The starting design was an antibody Fv modelled against a YwqK family antitoxin from a Flavobacteriales toxin-antitoxin system, possibly a single domain of that protein.

Target: MKRLLFIGLVFSANLLFAQKPCGFKDGLQEGLCKQFYDNGNTKEACYWKKGKLDGQAIFYYENGTKSAEGYFKKGFKVKTWTYYSKNGKISGKENYVYRDHMSVLEGEYITYFPNGNVEMKINYKDGKMHGDYHSYYENGTIQSKAKLNNNATDSFEIFYPNGNINAKGPTDANFKKIGDWIYYSKDGTPEKIVTFKNGNKVSEKKYKK

Starting design: VH: QVQLQQSGADLVRPGASVKLSCTASGFFIFLSPTHWVKQRPEQGLEWIGRIDALLDDIKYAPKFQDKATLTADTSSNTAYLQLSSLTSEDTAVYYCGRGTYISSWGQGTTLTVSS VL: DIVMTQSQKLMSTSVGDRVSITCKASQIVKNNLAWYQQKPGQSPKPLIYLASKRYTGVPDRFTGSGSGTDFTLTINNVQSDDLADYFCLQYYDFPYTFGAGTKLELK

In silico complex, binder last:
Amino acid sequence: MKRLLFIGLVFSANLLFAQKPCGFKDGLQEGLCKQFYDNGNTKEACYWKKGKLDGQAIFYYENGTKSAEGYFKKGFKVKTWTYYSKNGKISGKENYVYRDHMSVLEGEYITYFPNGNVEMKINYKDGKMHGDYHSYYENGTIQSKAKLNNNATDSFEIFYPNGNINAKGPTDANFKKIGDWIYYSKDGTPEKIVTFKNGNKVSEKKYKK
Amino acid sequence: QVQLQQSGADLVRPGASVKLSCTASGFFIFLSPTHWVKQRPEQGLEWIGRIDALLDDIKYAPKFQDKATLTADTSSNTAYLQLSSLTSEDTAVYYCGRGTYISSWGQGTTLTVSS
Amino acid sequence: DIVMTQSQKLMSTSVGDRVSITCKASQIVKNNLAWYQQKPGQSPKPLIYLASKRYTGVPDRFTGSGSGTDFTLTINNVQSDDLADYFCLQYYDFPYTFGAGTKLELK
Repeated sequence: MKRLLFIGLVFSANLLFAQKPCGFKDGLQEGLCKQFYDNGNTKEACYWKKGKLDGQAIFYYENGTKSAEGYFKKGFKVKTWTYYSKNGKISGKENYVYRDHMSVLEGEYITYFPNGNVEMKINYKDGKMHGDYHSYYENGTIQSKAKLNNNATDSFEIFYPNGNINAKGPTDANFKKIGDWIYYSKDGTPEKIVTFKNGNKVSEKKYKK
Repeated sequence: QVQLQQSGADLVRPGASVKLSCTASGFFIFLSPTHWVKQRPEQGLEWIGRIDALLDDIKYAPKFQDKATLTADTSSNTAYLQLSSLTSEDTAVYYCGRGTYISSWGQGTTLTVSS
Repeated sequence: DIVMTQSQKLMSTSVGDRVSITCKASQIVKNNLAWYQQKPGQSPKPLIYLASKRYTGVPDRFTGSGSGTDFTLTINNVQSDDLADYFCLQYYDFPYTFGAGTKLELK
């Protein structure tokens, strides 16, 4: 049985010789390089330049569908990276620039629920959260929003699933609640002010009826 | 890639406490509630409770009110289930789940309570 | 607590059949109903949310229907891979509650 498989090497050997997983120039990886799963499906298809990942990159699940795609520069992620679930739906997006010999987040960062709806959109500038931030409930209604300035905001707003405001207040650079937060009942009326320090409640004052 | 990675199997004595973990990747537990579900061998699924870090709200099923404590560490993207005063009735597989619909599930943690 | 009743504990079927699994709530839960598939040694796999919406990647032969108190999961053209336990969940009110499950097996 094993000897018949090796005597049948013409088919398997021909597949190996027909697949050129990587080229070299001046002793360094150069051009399109592919790697494969045991079932013969492509696992990776990436461009190399002078021994480093550089150019388009596509990654696959074993079932042959894309798992990720994007670009490298000198071994670092750059531009838009798109991630996929096994059924081909987008599961995430990231945007990078090459700066100071590393990947730096710049532009939109998006995550998705398993039902395909957007979970969160956040903007980055020079590796820090800066600009519009939105999150959504699984049915697509607004969950929270902010205008961020270098990871922090005075303007974080949280909503109930019914669309009414739940709470608003400032956060620090780690998304911890700080300062005074106004809380609302489900009907939209102010209920209390809670004061936070380093994400911990330190006092509370209820509104008069 | 969305994933809920749970802590490994645990064997504990009656009367002890245990803390099970559930670490999320591909989404943020700050934005999605985390549920905990118990399944004994050859039994159905029992909802233990849910923690919602964004709304700062924790709900427990009445059966688990004095048994379970839910916490979350949003900086490590990890939710925890603490079970106290363990008995043989607590021997089960424990799952964590994501979101209002419980749309994603961890692989489960087997807890065995034995002398 | 809202009790979810799956009156059929065990259903025998053949490959290619159409099977309907029922779930009844003790109170109105609107469309806040989910269905899960579970195979031995595995975590539950989500099939249906909002009573009738399929998760991405769930085959079209799985159909959820109903609202209020009476819900049905229909499996058309049953495949051998569909042989599993099926659970409903209401997420309308706390505490969330599961049905006891329906095992689908070959004749």

Binder residues carry the prefix H: or L: for the heavy or light chain and are numbered sequentially along each chain, while target residues have no prefix. All structures and effects on binding described here were computed, and none was measured.

The Fv lay across a surface of strands and loops. In CDR-H1, H:Phe28 and H:Leu31 rested against Met120, and H:Leu31 also met Ser135 and made a backbone hydrogen bond to Gln143. In CDR-H2, H:Leu54 lay against Gln143 and Ile158, and H:Leu55 against Asn166. CDR-H3 supplied a salt bridge from H:Arg98 to Glu119 and hydrogen bonds from H:Thr100 and H:Ser103 to Glu138. The light chain met the target loops at Asn87, Pro114 and Asn115 through L:Tyr49, L:Tyr55 and L:Thr56.

## Design 1: position L:56

Proline in place of L:Thr56 was predicted to impair binding. This CDR-L2 threonine had rested against Asn87 and donated a hydrogen bond to the backbone of Pro114. Proline has neither a hydroxyl nor a backbone NH to donate, and it restricts the shape of the loop. Either could have mattered, but the variant could not be placed reliably on the target. The starting sequence remained the working design.

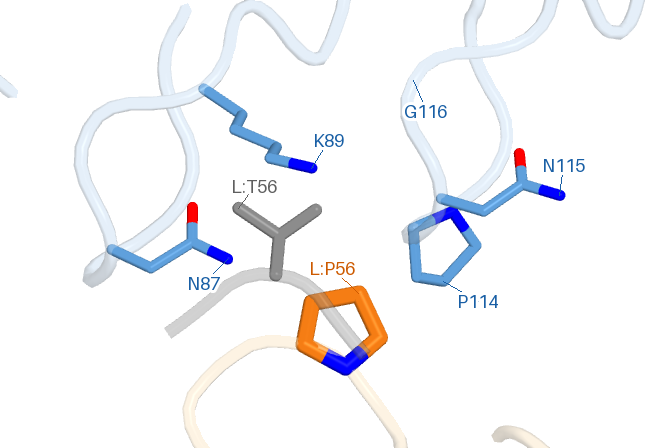
Proline in place of L:Thr56 near Asn87, Pro114 and Asn115, with the old side chain in gray, the new one in orange and target residues in blue. In every panel, a dashed line is a polar contact in that particular model; a bond that most other predictions lack is treated as absent in the text.

## Design 2: position H:26

Arginine in place of H:Gly26 left predicted binding about the same. The CDR-H1 glycine had made no consistent contact, whereas arginine reached Tyr83 and formed a salt bridge with Glu94. Nearby, H:Phe28 gained contact with Ile122, and both it and H:Phe30 met Phe175. The contacts do not explain why this brought no benefit, although an exposed ion pair often barely repays the cost of shedding water and ordering a long side chain. Glycine was kept.

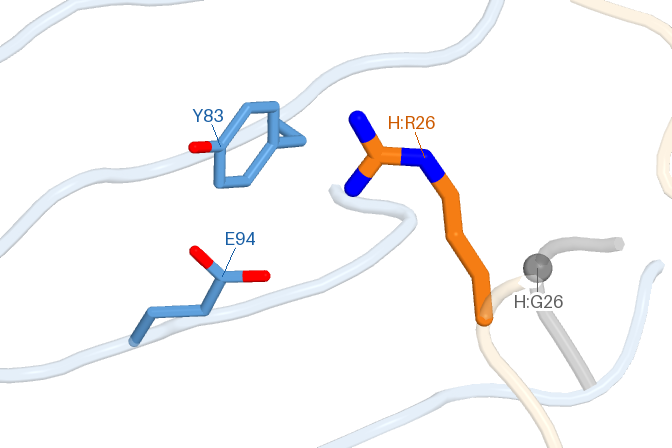
Arginine in place of H:Gly26, with Tyr83 and Glu94.

## Design 3: position H:98

With lysine in place of H:Arg98, the Fv was less likely to bind, by the model. The arginine, at the base of CDR-H3, had lain against Phe113 while pairing with Glu119, and the variant had no dependable pose. Since lysine preserves the charge, the site probably needed something more, such as arginine's reach or its flat guanidinium group, which can lie on a ring while bonding to a carboxylate. Arginine stayed.

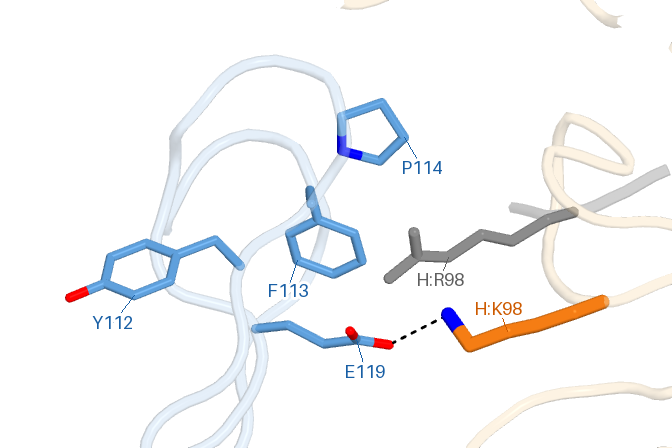
Lysine in place of H:Arg98, with Phe113, Pro114 and Glu119.

## Design 4: positions H:27, H:30 and H:104

Asparagine in place of H:Phe27, tyrosine in place of H:Phe30 and aspartate in place of H:Ser104 together had a strongly negative predicted effect. The original residues had only grazed Glu119, Phe156 and Pro114, respectively, yet the model could no longer settle on a binding mode. Such faint contacts do not account for the loss. Making CDR-H1 more polar or adding an acid to CDR-H3 may have contributed, but the effects could not be separated. All three substitutions were dropped.

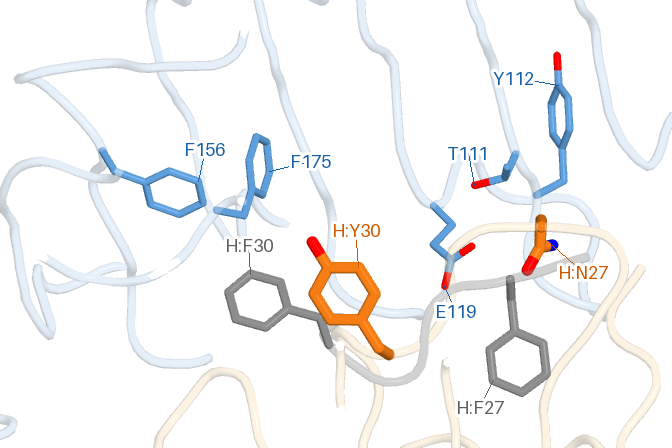
Asparagine in place of H:Phe27 and tyrosine in place of H:Phe30, with the variant laid onto the earlier pose near Thr111, Glu119, Phe156 and Phe175.

## Design 5: position H:32

The design with histidine in place of H:Ser32 underperformed in silico. The CDR-H1 serine had sat just within reach of Phe113 and Glu119, and with histidine the placement of the Fv became uncertain. A rigid, mostly uncharged ring close to the backbone may have taken up room without offering Glu119 a good partner. The working design was unchanged.

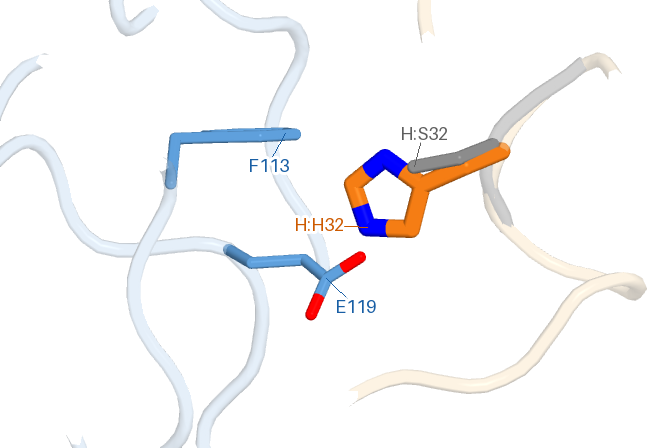
Histidine in place of H:Ser32, with the variant laid onto the earlier pose beside Phe113 and Glu119.

## Design 6: positions H:28, H:31 and H:32

Leucine in place of H:Phe28, isoleucine in place of H:Leu31 and arginine in place of H:Ser32 were together predicted to improve binding. Where serine had hardly engaged the target, H:Arg32 lay along Phe113 and Glu119, formed a salt bridge with Glu119, and hydrogen bonded to Gln143 and the backbone of Tyr136. A long, flexible cation is well suited to linking such acceptors.

The pose also shifted. H:Leu28 met Met129 and Phe175 instead of Met120, while H:Ile31 kept Met120 but not the leucine's contacts with Ser135 and Gln143. H:Phe30 reached Phe175, the backbone of H:Leu54 bonded to Lys177, and H:Asp56 met Phe196, although H:Leu55 drew back from Asn166. This comparison could not assign the gain to any one substitution, and all three entered the working design.

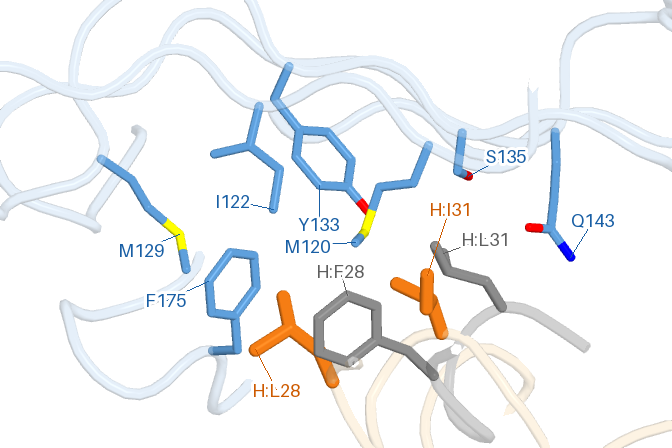
Isoleucine in place of H:Leu31 and leucine in place of H:Phe28, with Met120, Met129, Ser135, Gln143 and Phe175.

## Design 7: position H:55

Phenylalanine in place of H:Leu55 outperformed the working design in silico. The CDR-H2 leucine had been only brushing Asn166, whereas the ring lay against both Asn166 and Ile158. The larger, flat side chain probably covered nonpolar strand surface that leucine could not reach. H:Leu28 lost its contact with Met129, but the substitution was carried forward.

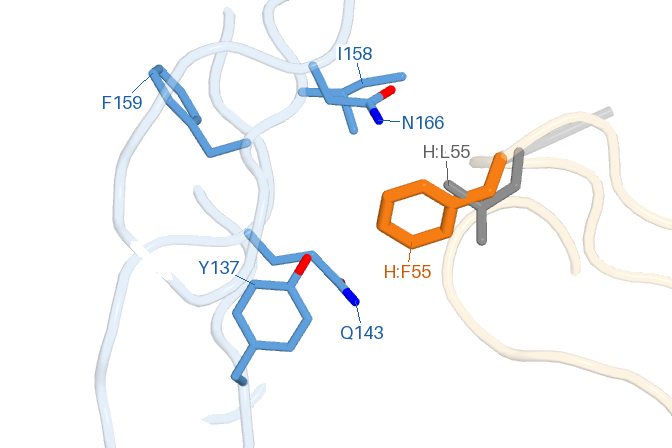
Phenylalanine in place of H:Leu55, with Gln143, Ile158 and Asn166.

## Design 8: position H:55

For threonine in place of H:Phe55, the predicted effect was negative. Threonine lost Ile158 and only skimmed Asn166, much as leucine had. Elsewhere, H:Phe30 lost contact with Phe156, and H:Asp56 lost a hydrogen bond to Tyr183. Taken together, the three residues suggested that this position needed enough bulk to reach Ile158. Phenylalanine was retained.

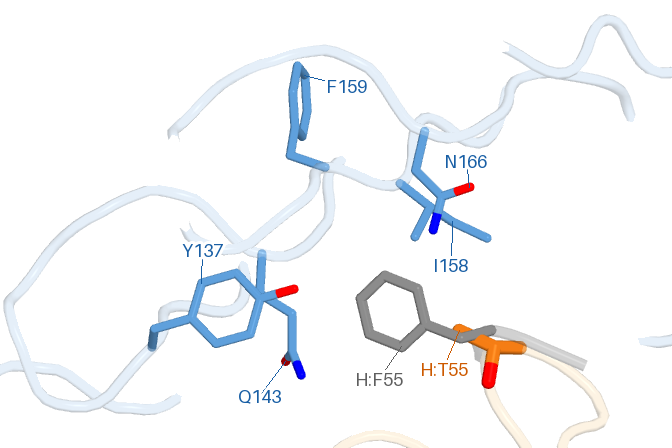
Threonine in place of H:Phe55, with Ile158 and Asn166.

## Design 9: position H:26

Arginine in place of H:Gly26, now in the updated working design, made no appreciable difference to predicted binding. Glycine had been at the fringe of Tyr109 and Thr111. Arginine again reached Tyr83 and paired with Glu94, while a salt bridge between framework residue H:Asp73 and Lys176 disappeared. That trade may have cancelled a gain, but the same outcome in two backgrounds suggested that reaching Glu94 was simply worth little. Glycine stayed.

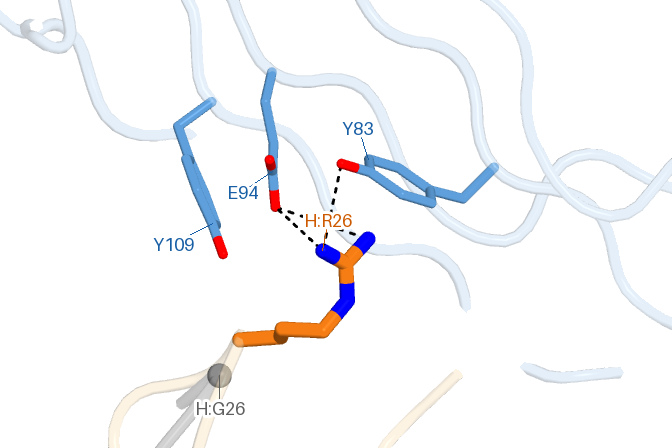
Arginine in place of H:Gly26, with Tyr83, Glu94 and Tyr109.

## Design 10: position H:27

Isoleucine in place of H:Phe27 made the Fv more likely to bind, by the model. The phenylalanine had no stable contact in the working design, but isoleucine settled against Thr111, Glu119 and Met120. The backbone of H:Gly26 gained a hydrogen bond to Tyr109, and H:Ile31 met Ser135. In exchange, H:Arg32 lost its nonpolar contact with Glu119 while keeping the salt bridge, and L:Thr56 lost a contact with Ser85. A compact, branched side chain apparently fitted the strands better than the ring and let the loop lie closer. This became the working design.

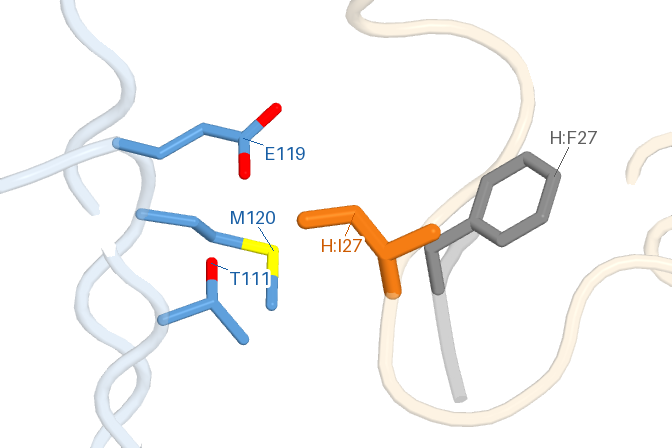
Isoleucine in place of H:Phe27, with Thr111, Glu119 and Met120.

## Design 11: position H:56

Phenylalanine in place of H:Asp56 was predicted to impair binding severely. The CDR-H2 aspartate had formed a salt bridge with Lys177 and a hydrogen bond to Tyr183, and the ring could only lean against the lysine. The contacts of H:Leu28 with Phe175, H:Ile31 with Glu119 and H:Asp73 with Lys176 were also lost. The carboxylate therefore seemed to help anchor the heavy chain. An aromatic ring had suited the adjacent position, but here it faced partners that called for an acid. Aspartate was kept.

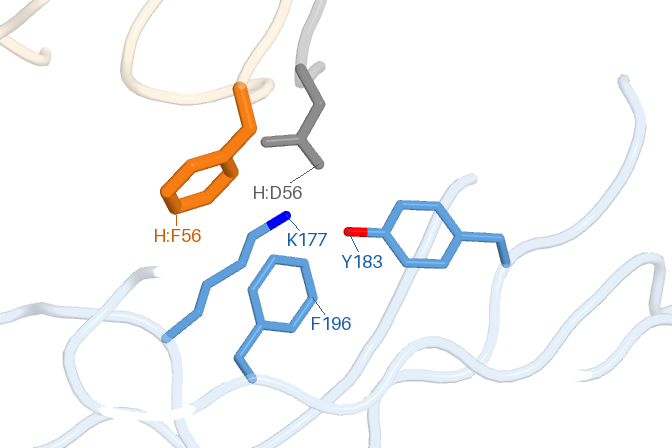
Phenylalanine in place of H:Asp56, with Lys177, Tyr183 and Phe196.

## Design 12: position L:49

With arginine in place of L:Tyr49, the predicted effect was neutral. Both residues at this framework position made only glancing contact with Asn115 and Glu138, and arginine formed no salt bridge despite the nearby acid. L:Thr56 regained Ser85 to no evident advantage. The position appeared too peripheral for the charge to matter, and tyrosine remained.

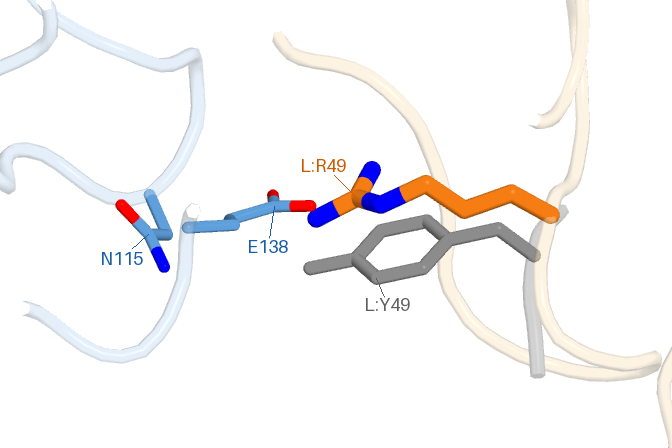
Arginine in place of L:Tyr49, with Asn115 and Glu138.

## Design 13: position H:32

Serine in place of H:Arg32, a return to the starting residue, underperformed in silico. Serine kept none of the contacts with Phe113, Glu119, Tyr136 and Gln143. The H:Gly26 bond to Tyr109 also went, as did the contacts of H:Leu28 with Ile122 and H:Ile31 with Glu119. New hydrogen bonds from H:Leu54 to Lys177 and from H:Thr74 to Phe175 did not compensate. This reversal isolated the arginine as a contributor, probably because it combined a reach and a charge that neither serine nor histidine offered. It stayed in the working design.

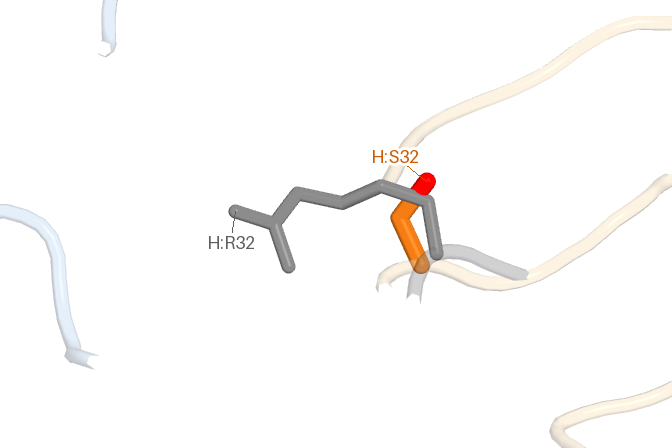
Serine in place of H:Arg32, with the old binder laid onto the new pose and no target residue close enough to be drawn.

## Design 14: positions H:31, L:49 and L:56

Tyrosine in place of H:Ile31, arginine in place of L:Tyr49 and tryptophan in place of L:Thr56 left the Fv far less likely to bind, by the model. No reliable pose emerged. H:Ile31 had nestled among Glu119, Met120 and Ser135 with its backbone bonded to Gln143, and L:Thr56 had lain against Asn87 and Pro114. Because arginine at L:49 had been tolerated alone, crowding by one or both large rings was the likelier cause. None of the substitutions was kept.

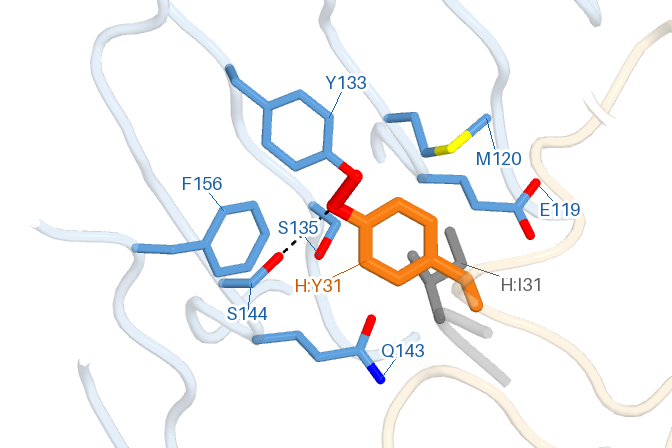
Tyrosine in place of H:Ile31, with Glu119, Met120, Ser135 and Gln143.

## Design 15: positions H:26, H:30 and H:32

The predicted effect of proline in place of H:Gly26, tyrosine in place of H:Phe30 and glutamate in place of H:Arg32 was strongly negative. The pose shifted, and proline exchanged the backbone bond to Tyr109 for nonpolar contact with Tyr109, Met120 and Ile122. Tyrosine kept Phe156 but traded Phe175 for Ile158 and Trp181. Glutamate retained only the hydrogen bond to Gln143. H:Ile27 lost Glu119, and H:Leu28 left Met120 and Ile122 for Phe156.

New contacts of H:Val2 with Glu119 and H:Ile31 with Gln143 did not offset these changes. Putting an acid where arginine had paired with Glu119 was a plausible cause, though it was not tested alone. The working design stood.

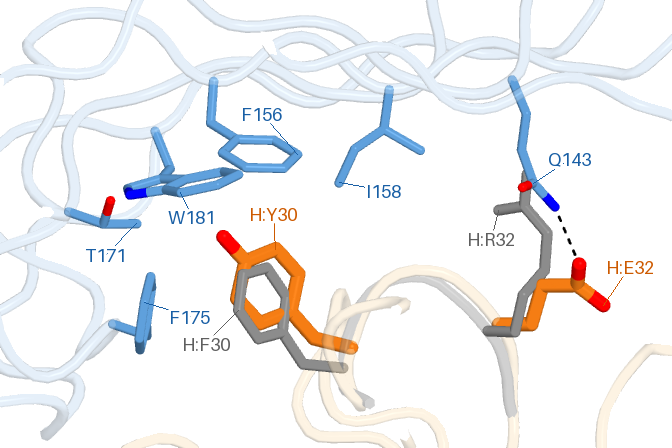
Tyrosine in place of H:Phe30 and glutamate in place of H:Arg32, with the old binder laid onto the new pose near Gln143, Phe156, Ile158, Phe175 and Trp181.

## Design 16: positions H:54, H:55 and H:98

Lysine in place of H:Leu54, tyrosine in place of H:Phe55 and lysine in place of H:Arg98 were together predicted to impair binding greatly. The model found no convincing placement. H:Leu54 had covered Gln143, Phe156 and Ile158, H:Phe55 had covered Ile158 and Asn166, and H:Arg98 had paired with Glu119. Lysine at H:98 had already been unfavorable alone, and a charge on the largely nonpolar patch under H:54 may have added to the penalty. The tyrosine's share was unknown, and the set was discarded.

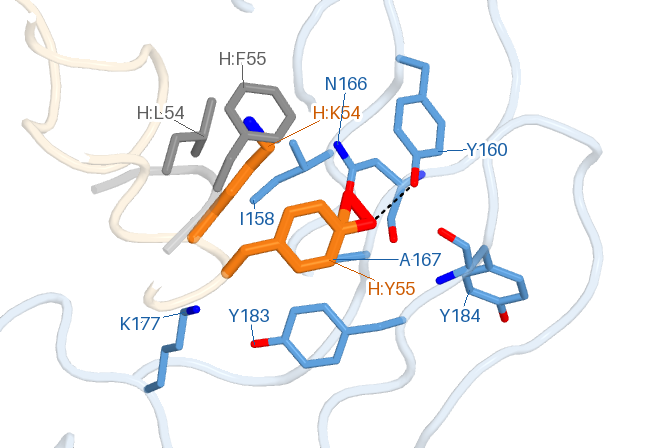
Tyrosine in place of H:Phe55 and lysine in place of H:Leu54, with Ile158, Asn166, Lys177 and Tyr183.

## The resulting design

Design 10 was the best overall. It had a confidently modelled interface and was predicted to bind far better than the starting design, from which it differed by H:Ile27, H:Leu28, H:Ile31, H:Arg32 and H:Phe55.

Final design: VH: QVQLQQSGADLVRPGASVKLSCTASGILIFIRPTHWVKQRPEQGLEWIGRIDALFDDIKYAPKFQDKATLTADTSSNTAYLQLSSLTSEDTAVYYCGRGTYISSWGQGTTLTVSS VL: DIVMTQSQKLMSTSVGDRVSITCKASQIVKNNLAWYQQKPGQSPKPLIYLASKRYTGVPDRFTGSGSGTDFTLTINNVQSDDLADYFCLQYYDFPYTFGAGTKLELK

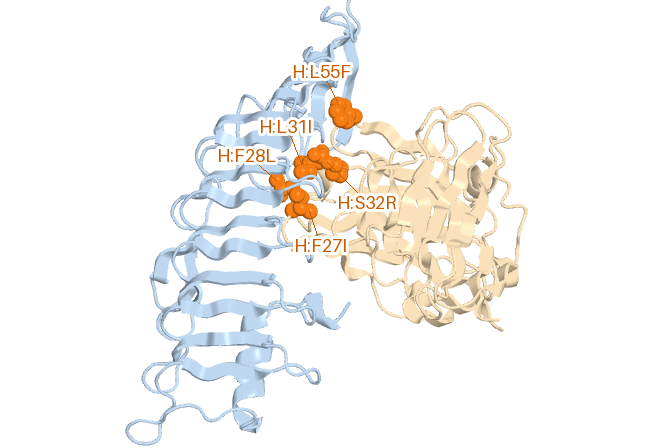
The whole final complex, with the target in pale blue, the binder in pale orange and the side chains that differ from the start as orange spheres.

## What the predictions favored

The predictions favored an interface carried mainly by CDR-H1 and CDR-H2. Compact aliphatic residues at H:27, H:28 and H:31 surrounded Met120, although only H:Ile27 was tested alone. H:Phe30 and H:Leu54 extended this nonpolar cover over Phe156, Phe175 and Ile158, and at H:55 phenylalanine was preferred to smaller residues.

Among the polar contacts, the model favored arginines at H:32 and H:98, both paired with Glu119, and aspartate at H:56 facing Lys177 and Tyr183. Further contacts came from H:Asp73 at Lys176, H:Thr74 and H:Ser75 near Asn174, H:Tyr101 at Glu138, and L:Thr56 at Asn87 and Pro114. Arginine at the peripheral positions H:26 and L:49 brought no predicted gain.

The single substitutions to avoid, by these predictions, were serine or histidine at H:32, lysine at H:98, threonine at H:55, proline at L:56 and especially phenylalanine at H:56. Large rings at H:31 and L:56, more polar residues at H:27, H:30 and H:54, and an acid at H:32 were also suspect, but appeared only in combinations.